# Tuning a nanobody against a HigA family antitoxin

Target, a bacterial addiction module antidote protein of the HigA family: MIPEFAGTAESVSRDEGLYRPHPGDVFKRRCLSKSRLKQPEIAALMGISPKHLSRFINGHVSVQIELARKLESVTNISAAAWLNYQNAYDLYKTSSSKPAKQLIYG

Starting nanobody: QVKLEESGGGLVQAGGSLRLSCAASGRTFSLSPMGWFRQTPGKERELVAAIGAFDSSTHYADSVKGRFTISRDNAKSTVYLQMNSLKPEDTAVYYCAAFNRRDIGLYWGPGTQVTVSS

The predicted pose of the binder on its target:
């Protein structure tokens, strides 16, 4: 048995509330799936190494400002949106932390 | 939409030089990565050189490193490939390509022939 969710509809709630894909998976699914270019060619056009691109796609590299700008140059997704994907991923990876007890404003 | 047109190809002796130009019209040129590909009969197209959109980062195929230089002039919406120390194996049709951001594809020019005689 592969425990992606133990195979229940309960996983729908967990997908929406808990799981956020790594930005590299977003890039693979929304962008690469339609490309006829080889990954080394894409990396060259982005101005990064093929290893760096592969590591990003596979979830081993976080999106920072420089990578976000390079992703914007090769996608219809803005640098800010890429950074937001990264933030969403990071927050869900750390969501087991206790919430802050105090209000910031008010 | 982008329209690309190459120029500067031709016949040259081994050891010589050529400068290819690729004029782009249409979309915002300075925001697109650009590249040069080449193809010989019976082989797949090969990326020769690429230049990034905003940081002017460059990439070269190992076979041309040190001999070819890619550059861009955003004011003229033009990308160049300076080809020095040409060898007979550089003989190919050279295609300019501009990045299509929607689906990680390329707009292509019609190509220009480069022939290097020994």
């Amino acid at each position: 048995m592969i425990p992606e969710f133990a195979g229940t509809a309960e996983s729908v709630s967990r997908d929406e509330g808990l799981y956020r894909p790594h930005p590299g998976d977003v890039f693979k699914r929304r962008c690469l799936s339609k490309s006829r270019l080889k990954q080394p060619e894409i990396a060259a056009l982005m101005g990064i190494s093929p290893k760096h691109l592969s590591r990003f796609i596979n979830g081993h590299v976080s999106v920072q400002i420089e990578l976000a700008r390079k992703l914007e140059s090769v996608t219809n997704i803005s640098a800010a949106a890429w950074l937001n994907y990264q933030n969403a991923y990071d927050l869900y990876k750390t969501s087991s932390s206790k919430p802050a007890k105090q209000l910031i404003y008010g | 939409q982008v329209k690309l047109e190459e120029s500067g190809g031709g016949l040259v002796q081994a050891g010589g030089s050529l400068r290819l130009s690729c004029a782009a019209s249409g979309r915002t040129f300075s925001l697109s990565p650009m590249g040069w590909f080449r193809q010989t009969p019976g082989k797949e197209r090969e990326l020769v050189a690429a230049i990034g959109a905003f940081d002017s980062s460059t990439h070269y195929a190992d076979s041309v490193k040190g001999r070819f230089t890619i550059s861009r002039d955003n004011a003229k919406s033009t990308v160049y490939l300076q080809m020095n120390s040409l060898k007979p194996e550089d003989t190919a049709v050279y295609y300019c390509a501009a990045f299509n951001r929607r689906d990680i594809g390329l707009y292509w020019g019609p190509g220009t022939q480069v022939t290097v005689s020994s």

The site was a mostly helical surface, with a hydrophobic stretch formed by target residues F27, C31, L37, I42, L45 and V74. The nanobody's CDR3 lay against that stretch and the target backbone from E72 to N76. CDR2 covered target A44, R69 and K70, while framework residues met target E41 and K38. Numbering runs sequentially along each chain and follows no antibody scheme.

Nothing was tested at the bench: all structures and effects on binding are a model's predictions. Each mutant carried two nanobody substitutions and was compared with the incumbent, the best design up to then.

## CDR2 and CDR3 along the target helices

The first mutant was A50I/F54Y. In CDR2, A50 had rested on target A44 and L45, and F54 on target R69 and S73. The pair was computed to be strongly unfavorable, and no reliable pose emerged. A branched isoleucine may have needed more room than the alanine's spot offered.

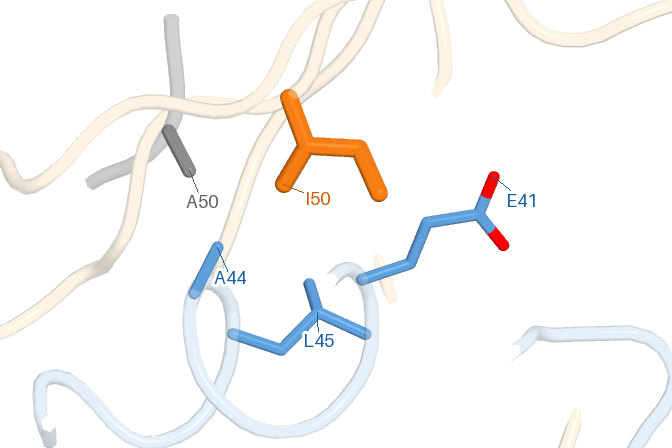
A50I near target E41, A44 and L45, with the old side chain gray, the new one orange and target residues blue. Each close-up shows one of several predicted models, with close polar atoms joined by dashes; the text counts only contacts that most of the models share.

P33A/R101S changed a CDR1 proline lying on target L45 and S73, and a CDR3 arginine that ran along target S73 to T75 and hydrogen-bonded to the backbone at E72 and N76. The calculation heavily disfavored it and could not place it confidently. Losing the proline's rigidity or altering this stretch of CDR3 could each have been responsible.

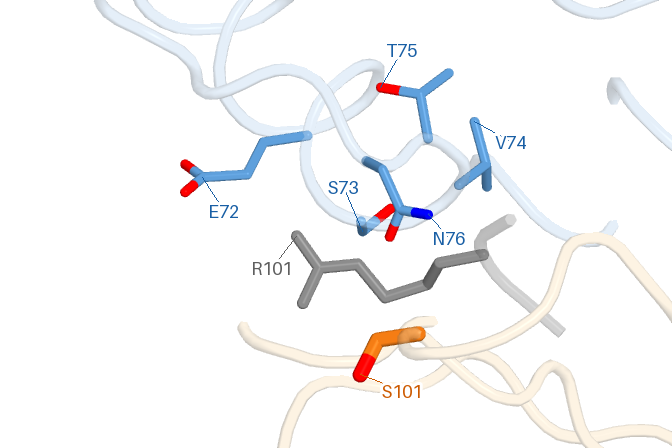
R101S overlaid on the incumbent's pose, beside target E72 to N76.

In F99Y/R102S, the original F99 had packed against target L45 and V74, while R102 only grazed target N76. This mutant was computed to be very unfavorable. With no dependable structure, the effect of an added hydroxyl could not be separated from that of removing the arginine.

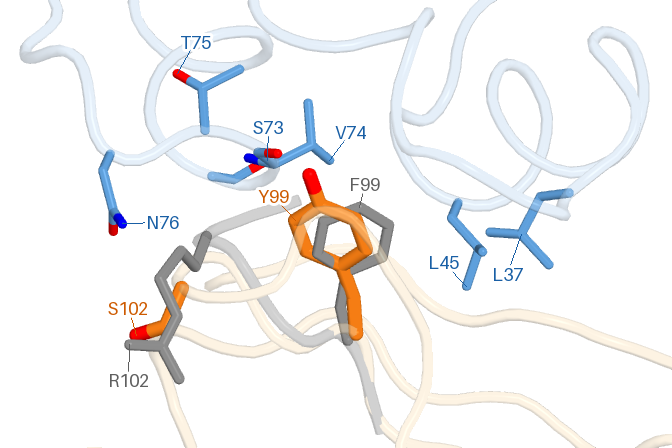
F99Y/R102S overlaid on the incumbent's pose, near target L45, V74 and N76.

F54W/I104K replaced the ring against target R69 and S73, along with an isoleucine nestled among target F27, C31, S35 and I42. It was strongly disfavored, and its binding mode was uncertain. Putting a lysine's charge into a largely nonpolar patch was a plausible cost, although the bulkier tryptophan may have contributed.

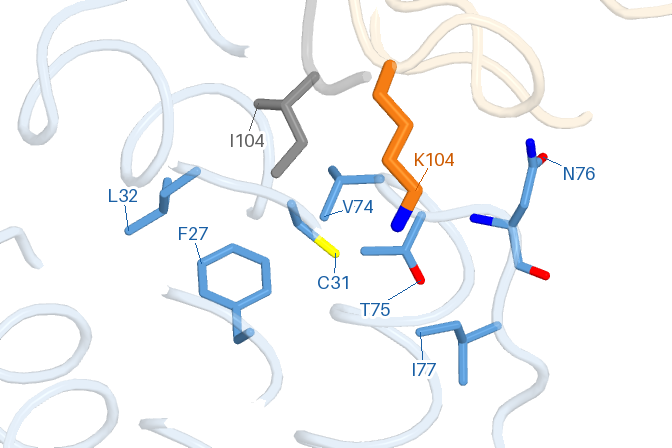
I104K overlaid on the incumbent's pose, near target F27, C31 and V74.

Next came A53M/R101E. A53 had brushed target S73, next to the stretch that R101 followed. The result was computed to be highly unfavorable, without a trustworthy pose. Glutamate would bring a negative charge close to target E72, and methionine might have crowded the neighboring helix surface.

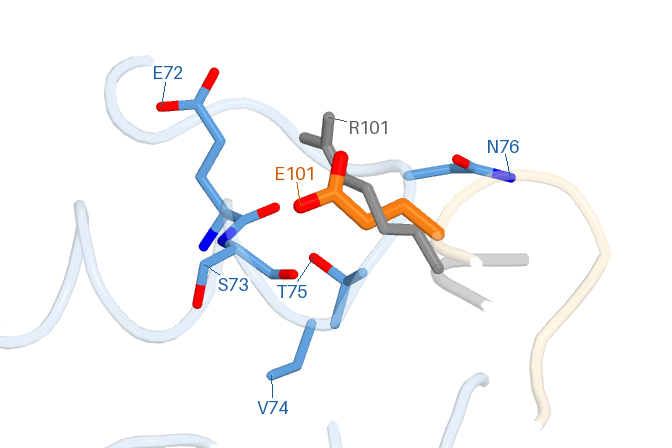
R101E overlaid on the incumbent's pose, beside target E72 to N76.

G52L/R102N altered two light contacts, G52 with target L45 and R102 with target N76. The calculation disfavored it, though less severely than the earlier mutants. Its placement was again unreliable, so the idea that leucine was too large for the glycine's space remained an inference.

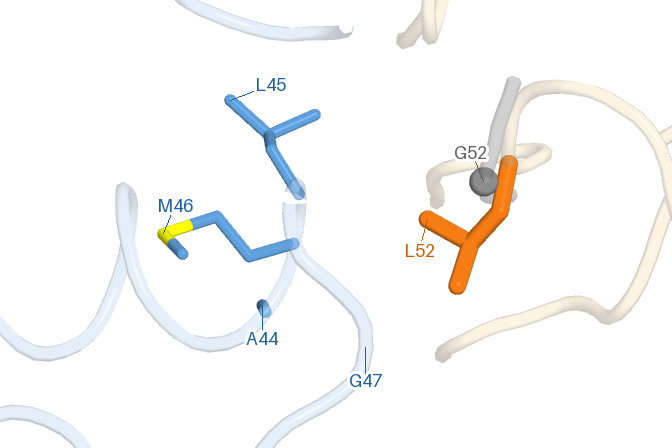
G52L beside target A44, L45, M46 and G47.

## The surface around target L37, L45 and V74

R101H/L106W exchanged the arginine along target E72 to N76 and a leucine that sat on target L37. It was computed to be markedly unfavorable, and no convincing complex formed. Two rigid rings may have been hard to accommodate where more flexible side chains had fitted.

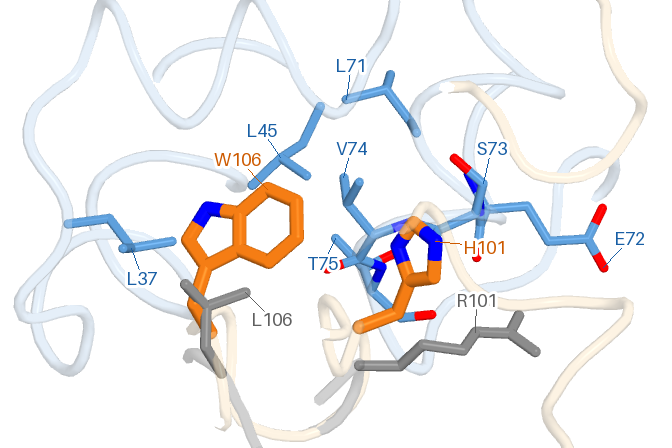
R101H/L106W overlaid on the incumbent's pose, near target L37, L45 and E72 to T75.

In G35V/R102S, the nanobody's G35 had made only glancing contact with target L45, as had R102 with target N76. The calculation came down heavily against the pair and gave no firm pose. Valine could have crowded the binding face, but R102S had now appeared in two disfavored mutants and was also suspect.

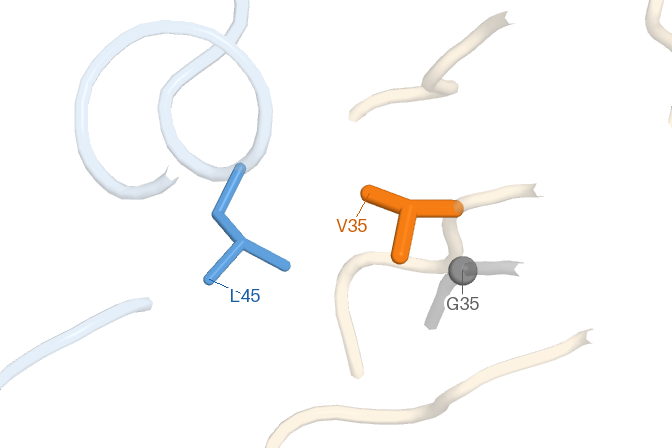
G35V next to target L45.

F54Y/I104F revisited the phenylalanine on target R69 and S73 and the isoleucine among target F27, C31, S35 and I42. This mutant was computed to be favorable and became the incumbent. Y54 kept the R69 contact. F104 packed against target C31, S35, V74 and T75 and retained the backbone hydrogen bond to S35. The larger ring may have spanned the patch better, though neither substitution was tried alone. Tyrosine was evidently acceptable at 54, which cast more suspicion on A50I in the first mutant.

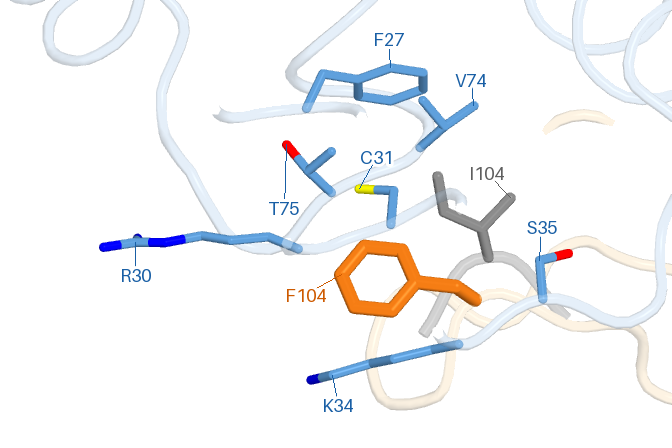
I104F among target F27, C31, S35, V74 and T75.

On that background, R101K/L106Y changed the residues lying against target E72 to T75 and target L37. It was strongly disfavored by the calculation, with no credible pose. Keeping a positive charge at 101 was therefore not enough to preserve the complex, at least with a bulkier residue at 106.

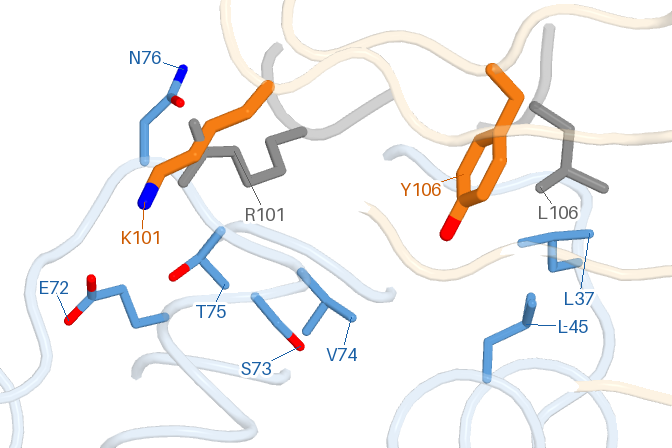
R101K/L106Y overlaid on the incumbent's pose, near target L37 and E72 to N76.

F99Y/F104L followed. F99 had touched target L37, L45 and V74, and F104 target C31, S35, V74 and T75. The pair was computed to be roughly neutral, so the incumbent stayed. Y99 gave up L45 but hydrogen-bonded to the V74 backbone, and R101 gained a bond to the target T75 backbone. L104 touched only target K34 and T75. The new polar contacts may have offset the lost packing.

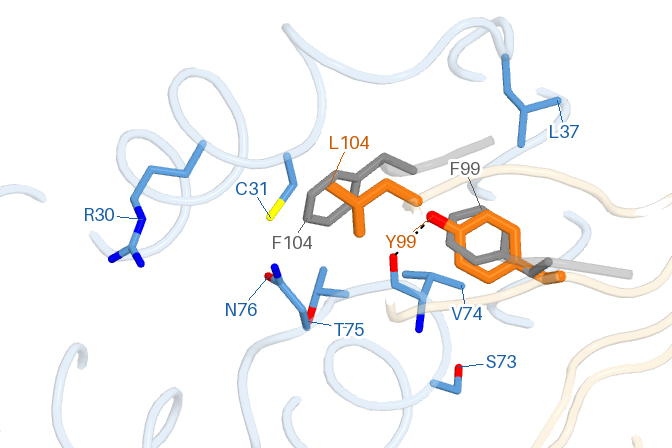
F99Y/F104L near target C31, L37, V74 and T75.

G52A/F99L changed the glycine skimming target L45 and the ring on target L37, L45 and V74. The calculation favored it, and it took over as incumbent with Y54 and F104 retained. A52 lightly touched target L45, M46 and G47, while L99 packed only on target V74. Contacts alone did not explain the gain. Alanine may have steadied CDR2 while remaining small enough to fit, or leucine may have let CDR3 settle more comfortably.

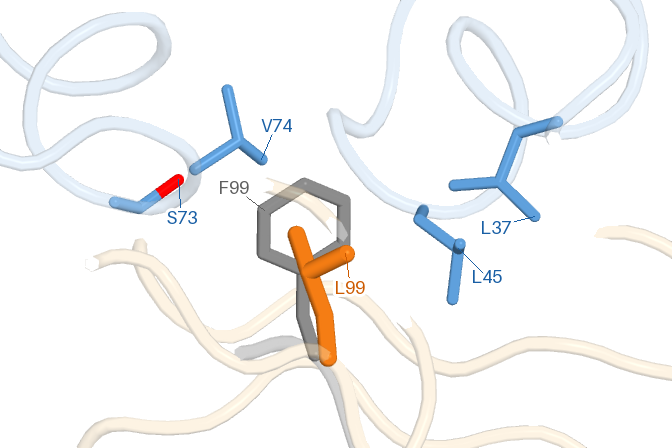
F99L near target L37, L45, S73 and V74.

## CDR3 and its neighboring loops

In the new incumbent, F104 contacted target F27, C31, S35, I42 and V74, and L106 lay on target L37. F104Y/L106Y was computed to be unfavorable. Y104 left F27, I42 and V74, packed on target C31, K34, S35 and T75, and made hydrogen bonds with target S35, R36 and N76. Y106 kept L37, reached target L45 and bonded to target E41, and L99 also picked up L45. The extra hydrogen bonds may not have repaid the cost of taking two hydroxyls out of water.

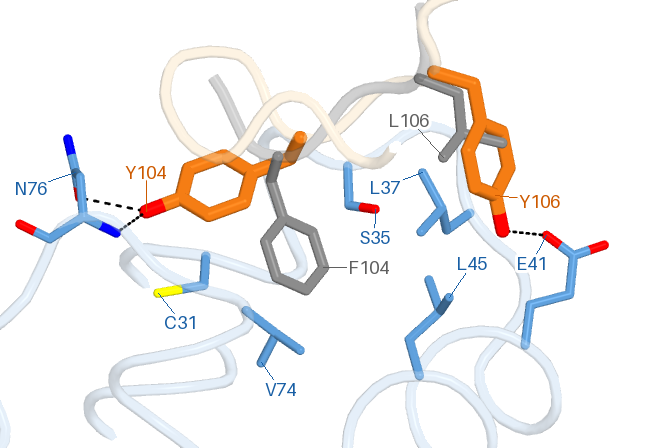
F104Y/L106Y near target C31, S35, L37, E41 and N76.

S32L/R101P paired a CDR1 serine that had no consistent target contact with the arginine along target E72 to N76. The calculation showed essentially no preference, and the incumbent was kept. L32 also made no steady contact. P101 lost E72 and S73 but still packed on target V74 and T75 and kept the backbone-to-backbone bond with N76. Arginine was thus dispensable in this setting, perhaps because proline held the loop in a suitable shape.

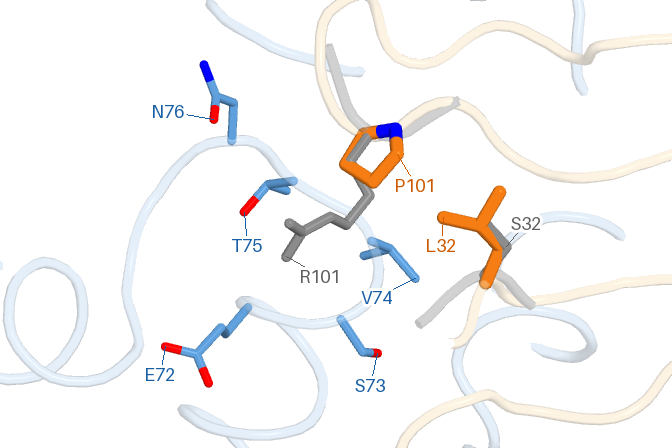
S32L/R101P, with target E72 to N76 drawn.

P33Y/R101N replaced the proline on target L45 and that same arginine. It was computed to be very unfavorable and lacked a well-defined pose. Tyrosine may have been too large for the proline's place, and asparagine offered neither arginine's reach nor proline's rigidity.

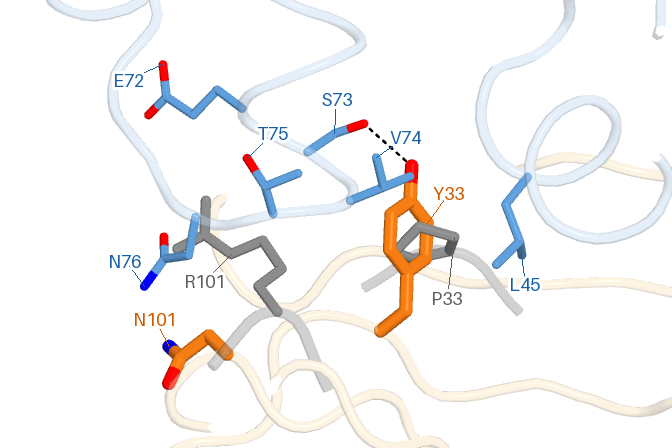
P33Y/R101N near target L45 and E72 to N76.

With S57D/L106K, charges took the place of a CDR2 serine just touching target G47 and the leucine on target L37. The calculation disfavored this by a wide margin and found no secure placement. Lysine was probably a poor partner for the nonpolar L37, though the aspartate's share was unknown.

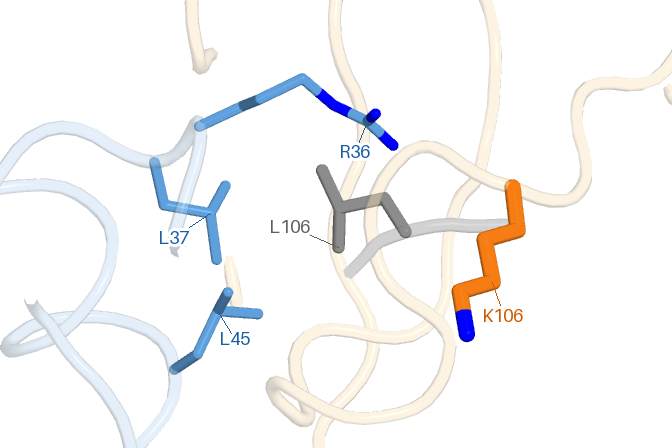
L106K overlaid on the incumbent's pose, near target R36, L37 and L45.

P33A/L99F shrank the residue on target L45 and restored the original phenylalanine in place of the leucine on target V74. It was computed to be strongly unfavorable, and the pose became uncertain. Since F99 had been compatible with earlier incumbents, losing P33 was the likelier cause, although the reversion may also have cost something.

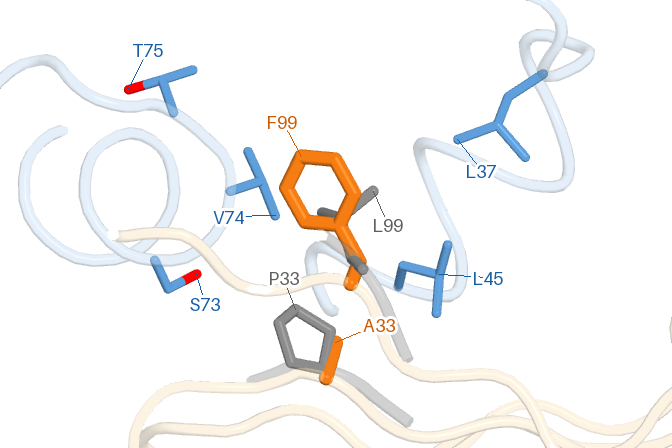
P33A/L99F overlaid on the incumbent's pose, near target L37, L45 and V74.

S57E/L106E returned to the serine near target G47 and the leucine on target L37. The calculation disfavored it. E57 packed on G47, and E106 stayed on L37 while hydrogen-bonding to target S35 and the R36 backbone. The nanobody's F37 and W108 also reached target L37, and the R102 backbone bonded to target N76. Partly burying a carboxylate beside a leucine may have outweighed these additions.

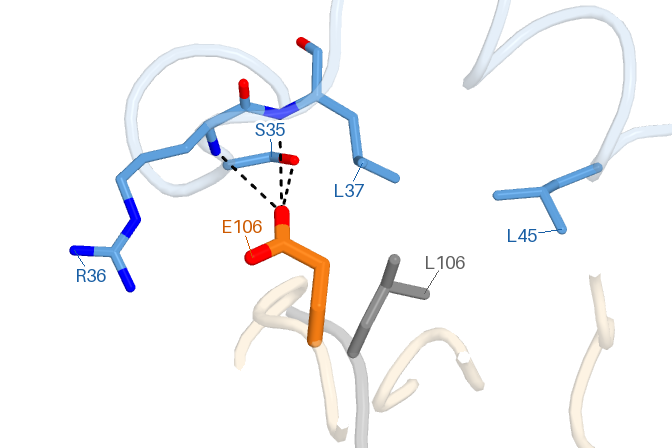
L106E near target S35, R36, L37 and L45.

L99I/R102P changed the leucine on target V74 and the arginine at the fringe of target N76. It was computed to be highly unfavorable. I99 packed on both target L45 and V74, and P102 still only grazed N76, but R101 lost its V74 contact and its backbone bond with N76. A proline at 102, or the branched isoleucine, may have pulled the loop out of position.

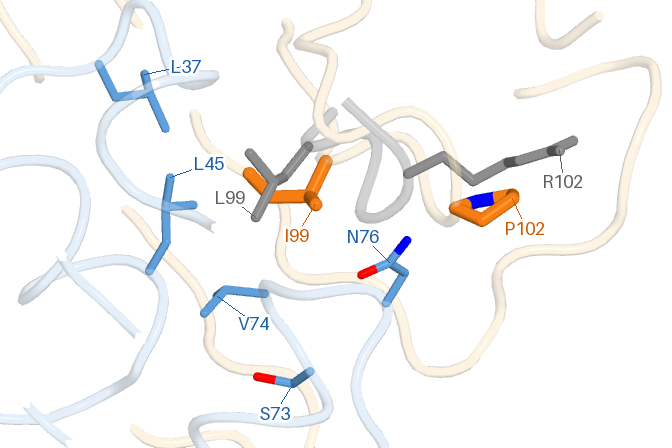
L99I/R102P near target L45, V74 and N76.

## The interface as a whole

The best design carried G52A/F54Y/F99L/I104F. It was computed to be much more favorable than the starting nanobody, with a confidently predicted interface.

Its sequence: QVKLEESGGGLVQAGGSLRLSCAASGRTFSLSPMGWFRQTPGKERELVAAIAAYDSSTHYADSVKGRFTISRDNAKSTVYLQMNSLKPEDTAVYYCAALNRRDFGLYWGPGTQVTVSS

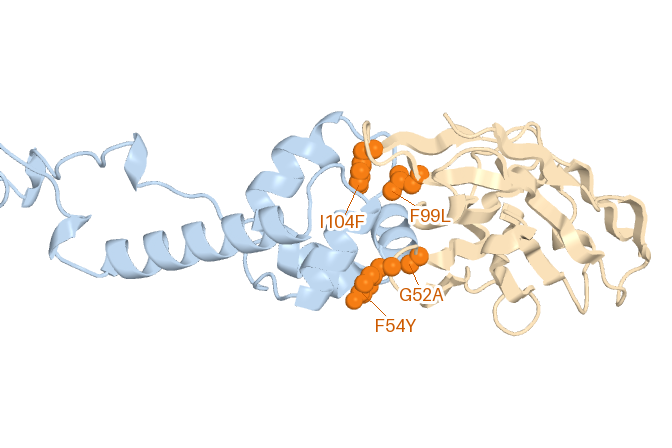
The final complex, with the target pale blue, the nanobody pale orange and side chains that differ from the start as orange spheres.

The predictions favored a nonpolar CDR3 on the target's hydrophobic stretch: phenylalanine at 104 against F27, C31, S35, I42 and V74, leucine at 99 on V74, and leucine at 106 on L37. Nanobody R101 followed the target backbone from E72 to N76, and proline was the only replacement there that appeared in a neutral mutant.

Around target A44 and L45, the favored designs kept compact residues at P33, G35, A50 and A52. Nanobody Y54 supplied an aromatic ring against target R69 and K70. Salt bridges from nanobody E44 to target K38 and from D55 to target K70 persisted, as did the packing of nanobody L47 on target E41 and H59 on target A44, though none of these was varied.

The calculations argued against bulk near target L45, charge at nanobody positions 104 or 106, and aromatic rings at 106. Every mutant that replaced P33 or R102 was also disfavored, even though R102 hardly met the target. Because substitutions always came in pairs, these preferences remained inferences, but a close nonpolar fit and an undisturbed loop shape appeared to matter more for predicted binding than added hydrogen bonds.